Side-chain changes in a minibinder against AF_1993

The target is the uncharacterized protein AF_1993 from Archaeoglobus fulgidus.

Target sequence: NYYYEANYDKELVAYDEGVFNDRVHFTSELLGPGTYRIIAGGTGIVEDIEIIDRSGNVVAKHEDTTNLLYGSSNSFVVRVNYAPPNPGEEYEATIEIYRYVEK

Starting binder sequence: SKVRIVIKITADSLEEAKRLLSEILRFALELARKLGIAIQYRIKVEDGREEIEIFVEAEDPEVAREFAKKIEQLAREIADQMGVKVEITIEVE

Co-folded model of the target and the binder:
């Protein structure tokens, strides 16, 4: 259990899902400062989770997890990149983004 | 100026590790506000240990160094009080 699970409620701020056979990405709206749980899922490959600043610059790229606990003192955008598990193969892609809010 | 602070927390219980992590984060956000700088952070579990990475980008490198120094001092002080082990890495640039 993380500190945030015990002392904060999670508010779903973005959700999307789809079925694809090519590379796709999901891009969030601009998210305000705070702590977020970003969960990328489905049956395809999650290549990375990118953090994009207000100016459009990629400021972080996370390639080692599909369940990211991330925070910032600034606003940012989340972009998740997906690929088929095999060329042309149909796959499901999902994204859930929660913001932690103090109870 | 860019500074990356990595704090790896080894404790007898996950609850102790979470408490130390939360204290570090609370202090870091308050200090960042006082110094007028922006921070980003990532929290993860790696090799069974709680880890927080704090990223600072400040125009004045002295401010970034002051931030990192104070975070390290706080983390070691609280860890000692709690009987918790910490491994702290500070990377500049």
């Amino acid at each position: 259990n993380y500190y945030y699970e015990a002392n904060y409620d999670k508010e779903l701020v973005a959700y999307d899902e789809g079925v694809f056979n090519d590379r796709v990405h999901f891009t969030s709206e601009l998210l305000g400062p705070g702590t977020y749980r970003i969960i990328a899922g489905g049956t395809g490959i999650v290549e990375d989770i990118e953090i994009i600043d207000r100016s459009g610059n990629v400021v972080a790229k996370h390639e080692d997890t599909t369940n990211l606990l991330y925070g910032s003192s600034n606003s940012f955008v989340v972009r998740v990149n997906y690929a088929p598990p095999n060329p042309g193969e149909e796959y499901e892609a999902t994204i859930e983004i929660y913001r932690y809010v103090e109870k | 100026s860019k500074v990356r602070i990595v704090i790896k927390i080894t404790a007898d219980s996950l609850e102790e590790a979470k408490r130390l992590l939360s204290e570090i984060l609370r202090f870091a956000l308050e200090l960042a506000r006082k110094l007028g700088i922006a921070i980003q952070y990532r929290i993860k579990v790696e090799d069974g240990r709680e880890e927080i990475e704090i990223f600072v980008e400040a125009e004045d490198p002295e401010v970034a160094r002051e931030f990192a120094k104070k975070i390290e001092q706080l983390a070691r002080e609280i860890a000692d009080q709690m009987g918790v082990k910490v491994e702290i890495t500070i990377e500049v640039e």

All structures and outcomes here are a model's predictions, and none has been measured.

1. K18Y, in the binder's first helix, leaves predicted affinity about level with the starting design, which remains the reference. Lys18 hydrogen-bonds to the backbone of target Asn1 and lies against Asn1, Tyr2 and Tyr3. Tyrosine keeps both aromatic neighbors and bonds to the backbone of target Tyr2 instead. One large side chain seems to substitute for another without advantage.

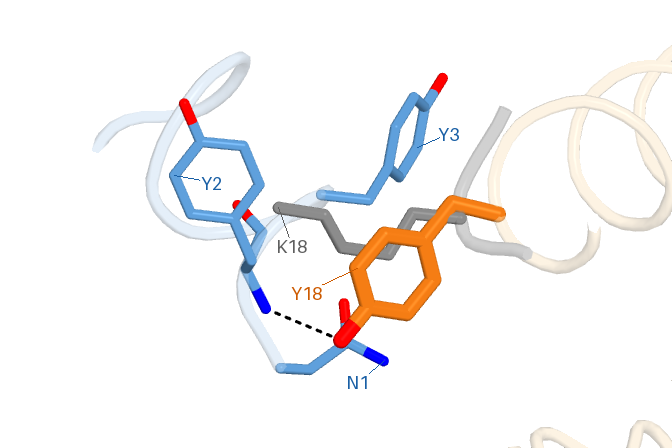
K18Y beside target Asn1, Tyr2 and Tyr3, with the old side chain in gray, the new one in orange and target residues in blue. The close-ups each come from a single predicted structure, whose polar contacts are dashed; the text goes by what most predictions agree on, which may be fewer bonds.

2. With Y41H, in the binder's second strand, predicted affinity falls sharply, and the change is dropped. Tyr41 packs against target Thr35 and Gly71, hydrogen-bonds to Thr35 and pairs its backbone with that of Gly71. With histidine, the model cannot place the binder reliably. The shorter, more polar ring may be unable to reproduce tyrosine's fit, although there is no dependable structure to confirm this.

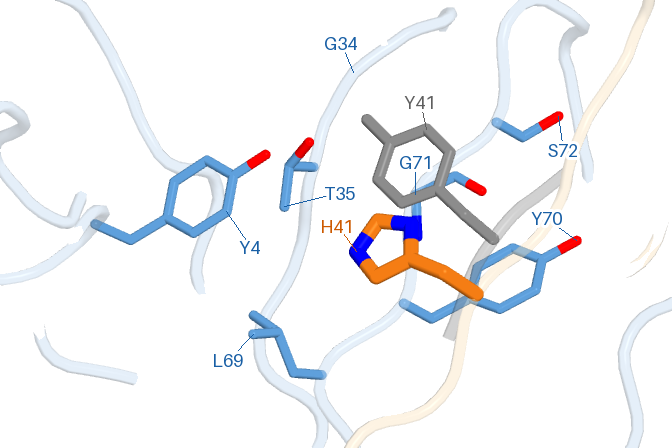
Y41H among target residues including Thr35, Tyr70 and Gly71.

3. K18S is computed to be highly favorable, and this design becomes the reference. Serine gives up lysine's contacts with target Asn1, stays against Tyr2 and Tyr3, and hydrogen-bonds to the Tyr3 backbone. Binder Glu15 also comes into contact with target Tyr2. Since lysine and tyrosine fare alike, the likely advantage is small size: a short polar side chain may let the helix settle closer while still reaching the target's backbone.

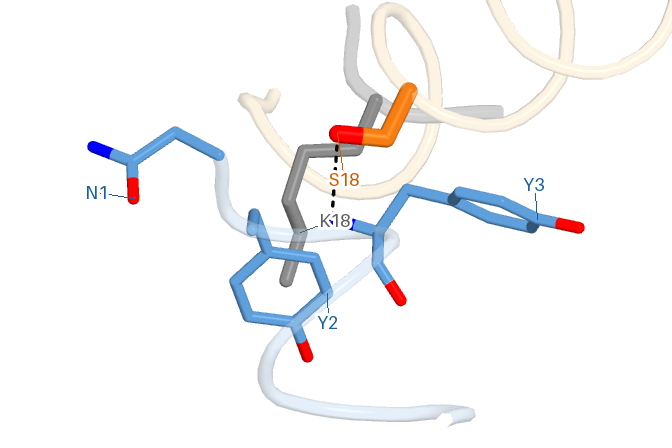
K18S with target Asn1, Tyr2 and Tyr3.

4. I39L, in the second strand, makes little difference to predicted affinity and is not kept. Either residue hydrogen-bonds to target Ser73 through its backbone, which the exchange of isomers preserves. Nearby, binder Gln40 gains a hydrogen bond to target Tyr70 and loses contact with Ser72, while binder Glu50 meets target Asn1. These shifts bring no evident net benefit.

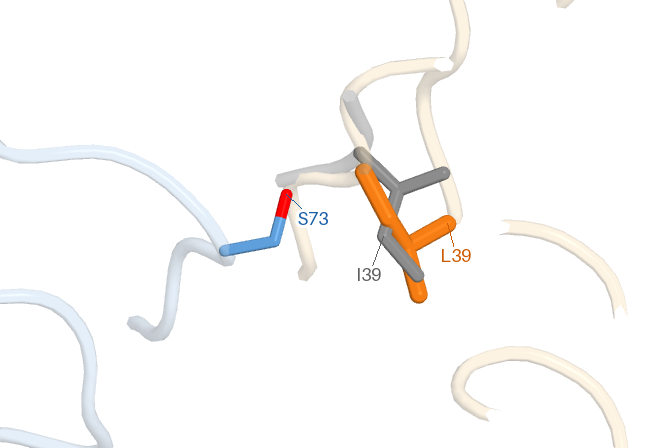
I39L next to target Ser73.

5. The I39H/E50Y design is far less likely to bind, by the model, and both changes are discarded. In the reference, the Ile39 backbone bonds to target Ser73, while Glu50, in the binder's third strand, only grazes target Asn1 and Tyr2. The new design has no reliably predicted binding position. A polar ring at 39 or added bulk at 50 could be responsible, but their effects cannot be separated.

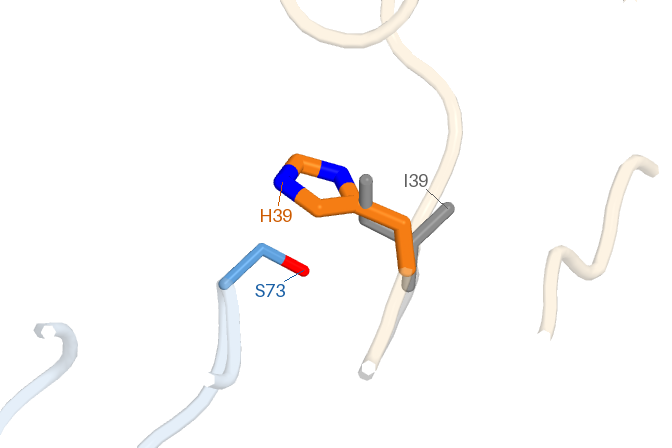
The I39H change of I39H/E50Y, next to target Ser73.

6. Predicted affinity rises with Q40S, in the second strand, and the reference now carries K18S/Q40S. Gln40 rests against target Tyr70 and Ser72; serine keeps both contacts and adds a hydrogen bond to Tyr70. Glutamine also bonds to that residue in design 4 without an overall gain, so serine's compactness may matter more than the bond itself.

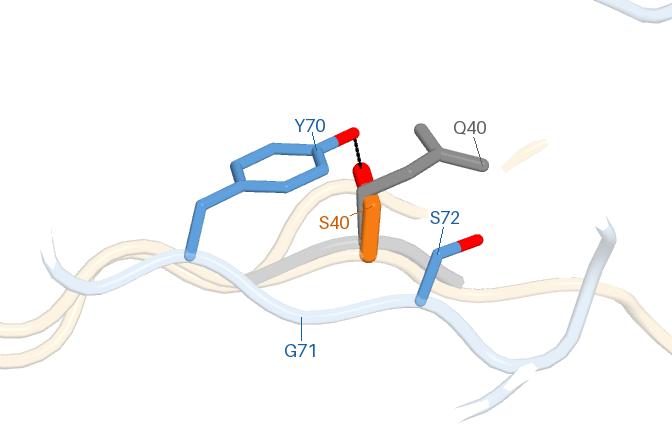
Q40S facing target Tyr70, Gly71 and Ser72.

7. I39L, now made alongside Ser40, is computed to be unfavorable, so Ile39 stays. The backbone bonds to target Ser73 again survive, but the binder's first helix loses the contact of Leu25 with target Tyr4 and the hydrogen bond from Arg26 to target Tyr3. Leucine may alter how the strand and helix sit together. As the same change is neutral in design 4, its cost appears to depend on the neighboring sequence.

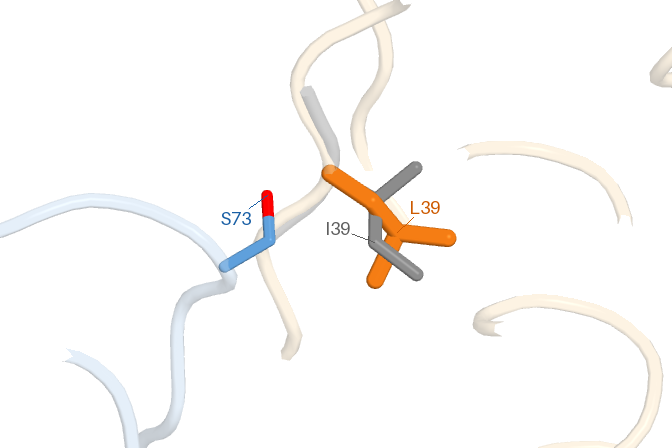
A close view of I39L and target Ser73.

8. S22E/A38L is computed to be roughly neutral, and the reference is unchanged. In the first helix, Glu22 lies against target Tyr3 as serine does. In the second strand, Ala38 scarcely reaches target Ser73 and Asn74, whereas leucine packs against Asn74. Binder Ser18 recovers a bond to the target Tyr3 backbone that the reference lacks. However, binder Arg26 loses its hydrogen bond to target Tyr3, and binder Lys44 its salt bridge to target Asp64, so gains and losses may cancel.

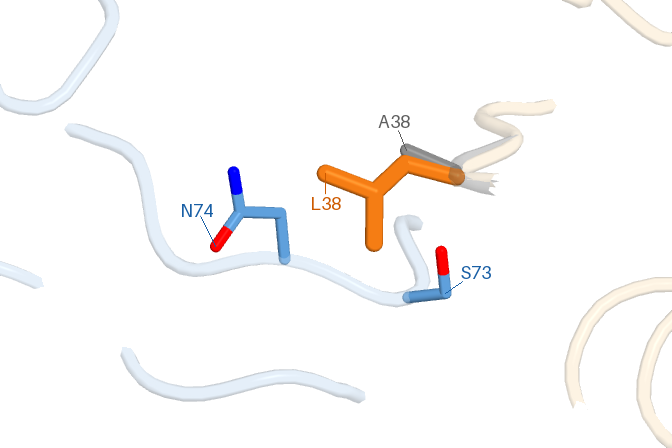
The A38L change of S22E/A38L, beside target Ser73 and Asn74.

9. R42N, in the second strand, brings a steep fall in predicted affinity and is rejected. Arg42 forms a salt bridge with target Asp64 and lies along Leu68. Asparagine, short and uncharged, does neither and touches target His62 instead. Binder Lys44 also loses its bridge to target Asp64, and binder Glu15 its contact with target Tyr2. This site appears to need arginine's combination of reach and positive charge.

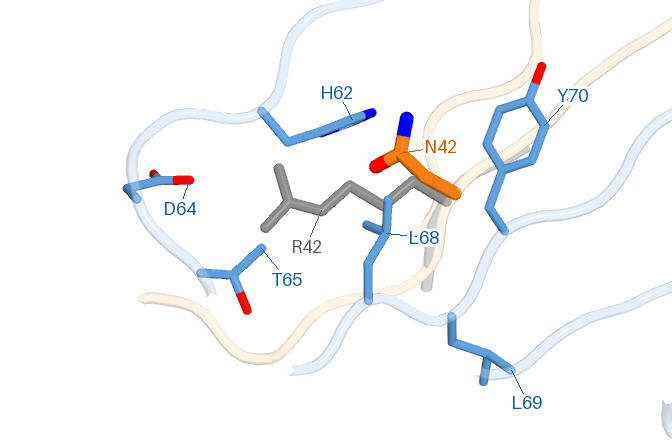
R42N among target residues including His62, Asp64 and Leu68.

10. By the model, S22Q/S40T makes binding less likely, and neither change is carried forward. Gln22 retains serine's contact with target Tyr3 and adds a hydrogen bond to Tyr8. Thr40 still touches target Tyr70 and Ser72 but lacks serine's bond to Tyr70. Binder Tyr41 gains contact with target Ser72, while binder Leu25 and Lys44 part from target Tyr4 and Asp64, respectively. Threonine's extra methyl group may fit poorly, but neither change is tested alone.

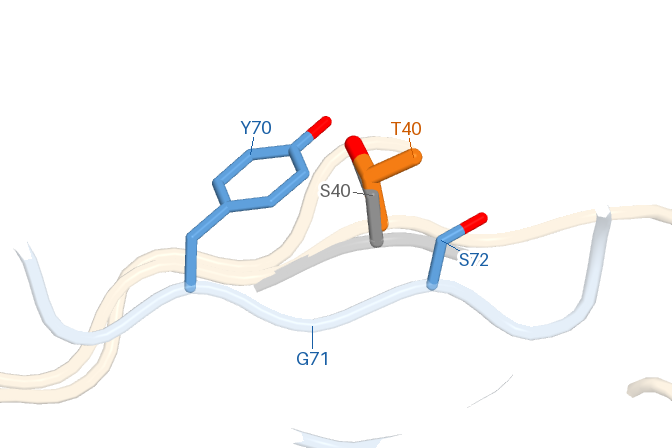
The S40T change of S22Q/S40T, facing target Tyr70, Gly71 and Ser72.

11. With E50N, in the third strand, predicted affinity rises, making K18S/Q40S/E50N the reference. Glu50 hydrogen-bonds to target Asn1 in the previous reference, whereas asparagine has no persistent contact with the target. The binder's first helix, however, engages differently: Leu14 meets target Asn1, and Glu15 packs against target Tyr3 and bonds to its backbone. Removing the glutamate may free the target's N-terminus to settle against this helix. The gain comes despite losing the links from binder Leu25, Arg26 and Lys44 to target Tyr4, Tyr3 and Asp64, respectively, which suggests that these are dispensable here.

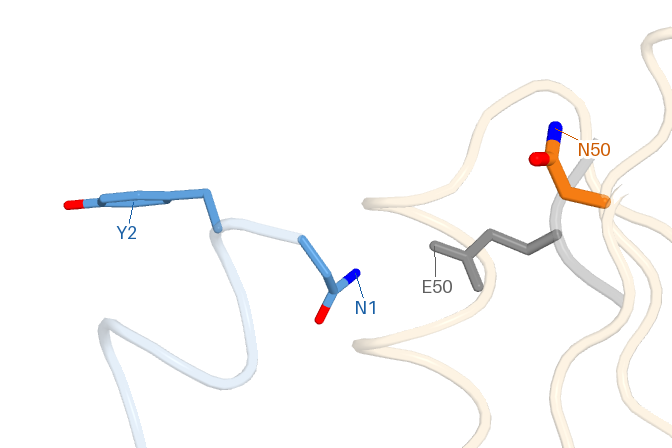
E50N near target Asn1 and Tyr2.

12. R19I, in the first helix, lowers predicted affinity, and Arg19 is retained. Both side chains lie against target Tyr3. Binder Ser22 gains a hydrogen bond to target Tyr3 but loses contact with Tyr8, and binder Glu46 comes close to target Asp64. Repulsion between these acidic groups may contribute, and branched isoleucine may suit the helix less well than flexible arginine. The contact at position 19 does not itself explain the result.

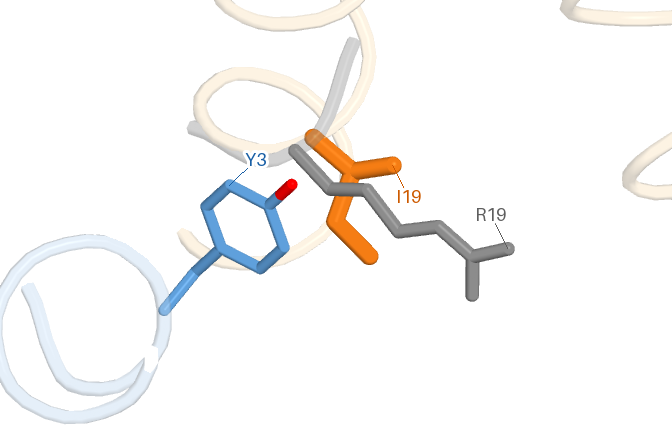
R19I beside target Tyr3.

13. L21D, also in the first helix, is computed to be strongly unfavorable and is set aside. Leu21 makes only glancing contact with target Tyr4 and Leu69, while aspartate hydrogen-bonds to Tyr4. Binder Ile43, Lys44 and Val45 gain contacts with target Tyr4, Asp64 and Asn1, respectively. Against this, binder Leu14 leaves target Asn1, and binder Glu15 loses its packing with target Tyr2 and its bond to the Tyr3 backbone. Leucine probably supports the binder's hydrophobic core, where burying a charge would cost more than a hydrogen bond repays.

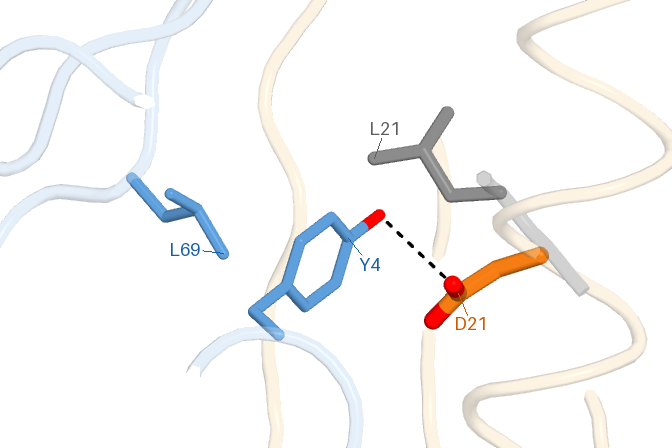
L21D with target Tyr4 and Leu69.

14. The S40F design is less likely to bind, by the model, so the reference stands. Phenylalanine touches target Tyr70 and Ser72, just as serine does in the current reference. Binder Arg4 gains a bond to the backbone of target Val59, but binder Glu15 loses contact with target Tyr2, and binder Glu46 approaches the similarly charged target Asp64. The bulky ring may displace the binder, consistent with serine also outperforming glutamine here.

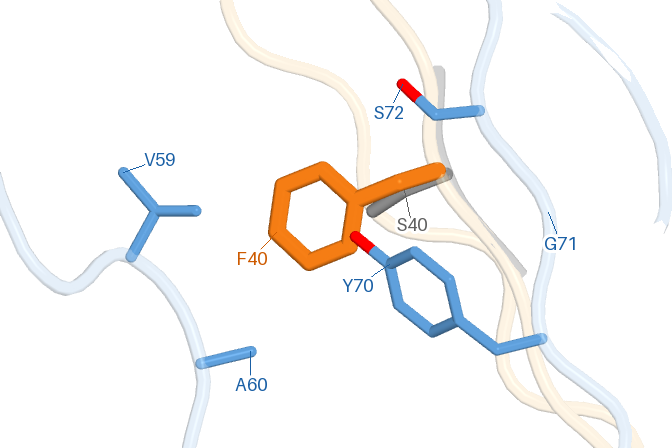
S40F with target Val59, Ala60, Tyr70, Gly71 and Ser72.

The best design overall is design 11, K18S/Q40S/E50N. Its predicted affinity is far above that of the starting binder, and its interface is modelled with confidence.

Final binder sequence: SKVRIVIKITADSLEEASRLLSEILRFALELARKLGIAISYRIKVEDGRNEIEIFVEAEDPEVAREFAKKIEQLAREIADQMGVKVEITIEVE

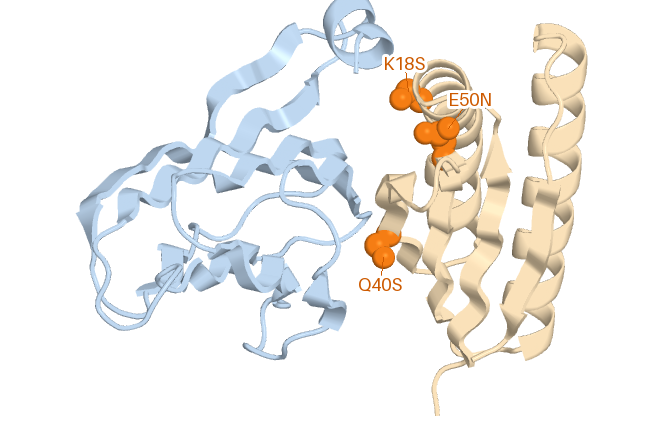
The final complex, with the target in pale blue, the binder in pale orange and the side chains changed by K18S/Q40S/E50N as orange spheres.

The predictions favor a binder that holds this target with both a strand and a helix. Along the strand, binder Ile39, Tyr41 and Ile43 pair their backbones with target Ser73, Gly71 and Leu69. The preferred side chains are isoleucine at 39, a compact serine at 40, tyrosine at 41 to reach target Thr35, and a long, positive arginine at 42 to engage target His62, Asp64 and Leu68.

On the helix, binder Leu14, Glu15, Ser18, Arg19 and Ser22 meet the target's tyrosine-rich N-terminal segment, and binder Arg26 forms a salt bridge with target Glu102. The model favors a small polar residue at 18, arginine over isoleucine at 19 and hydrophobic leucine at 21, together with neutral asparagine over glutamate at 50 in the third strand. It argues against bulk at 18 or 40, an acidic residue at 21, histidine at 41 and a short, uncharged side chain at 42. An added hydrogen bond is not enough to raise predicted affinity, and each side chain is best judged by how well the helix and strand fit the target together.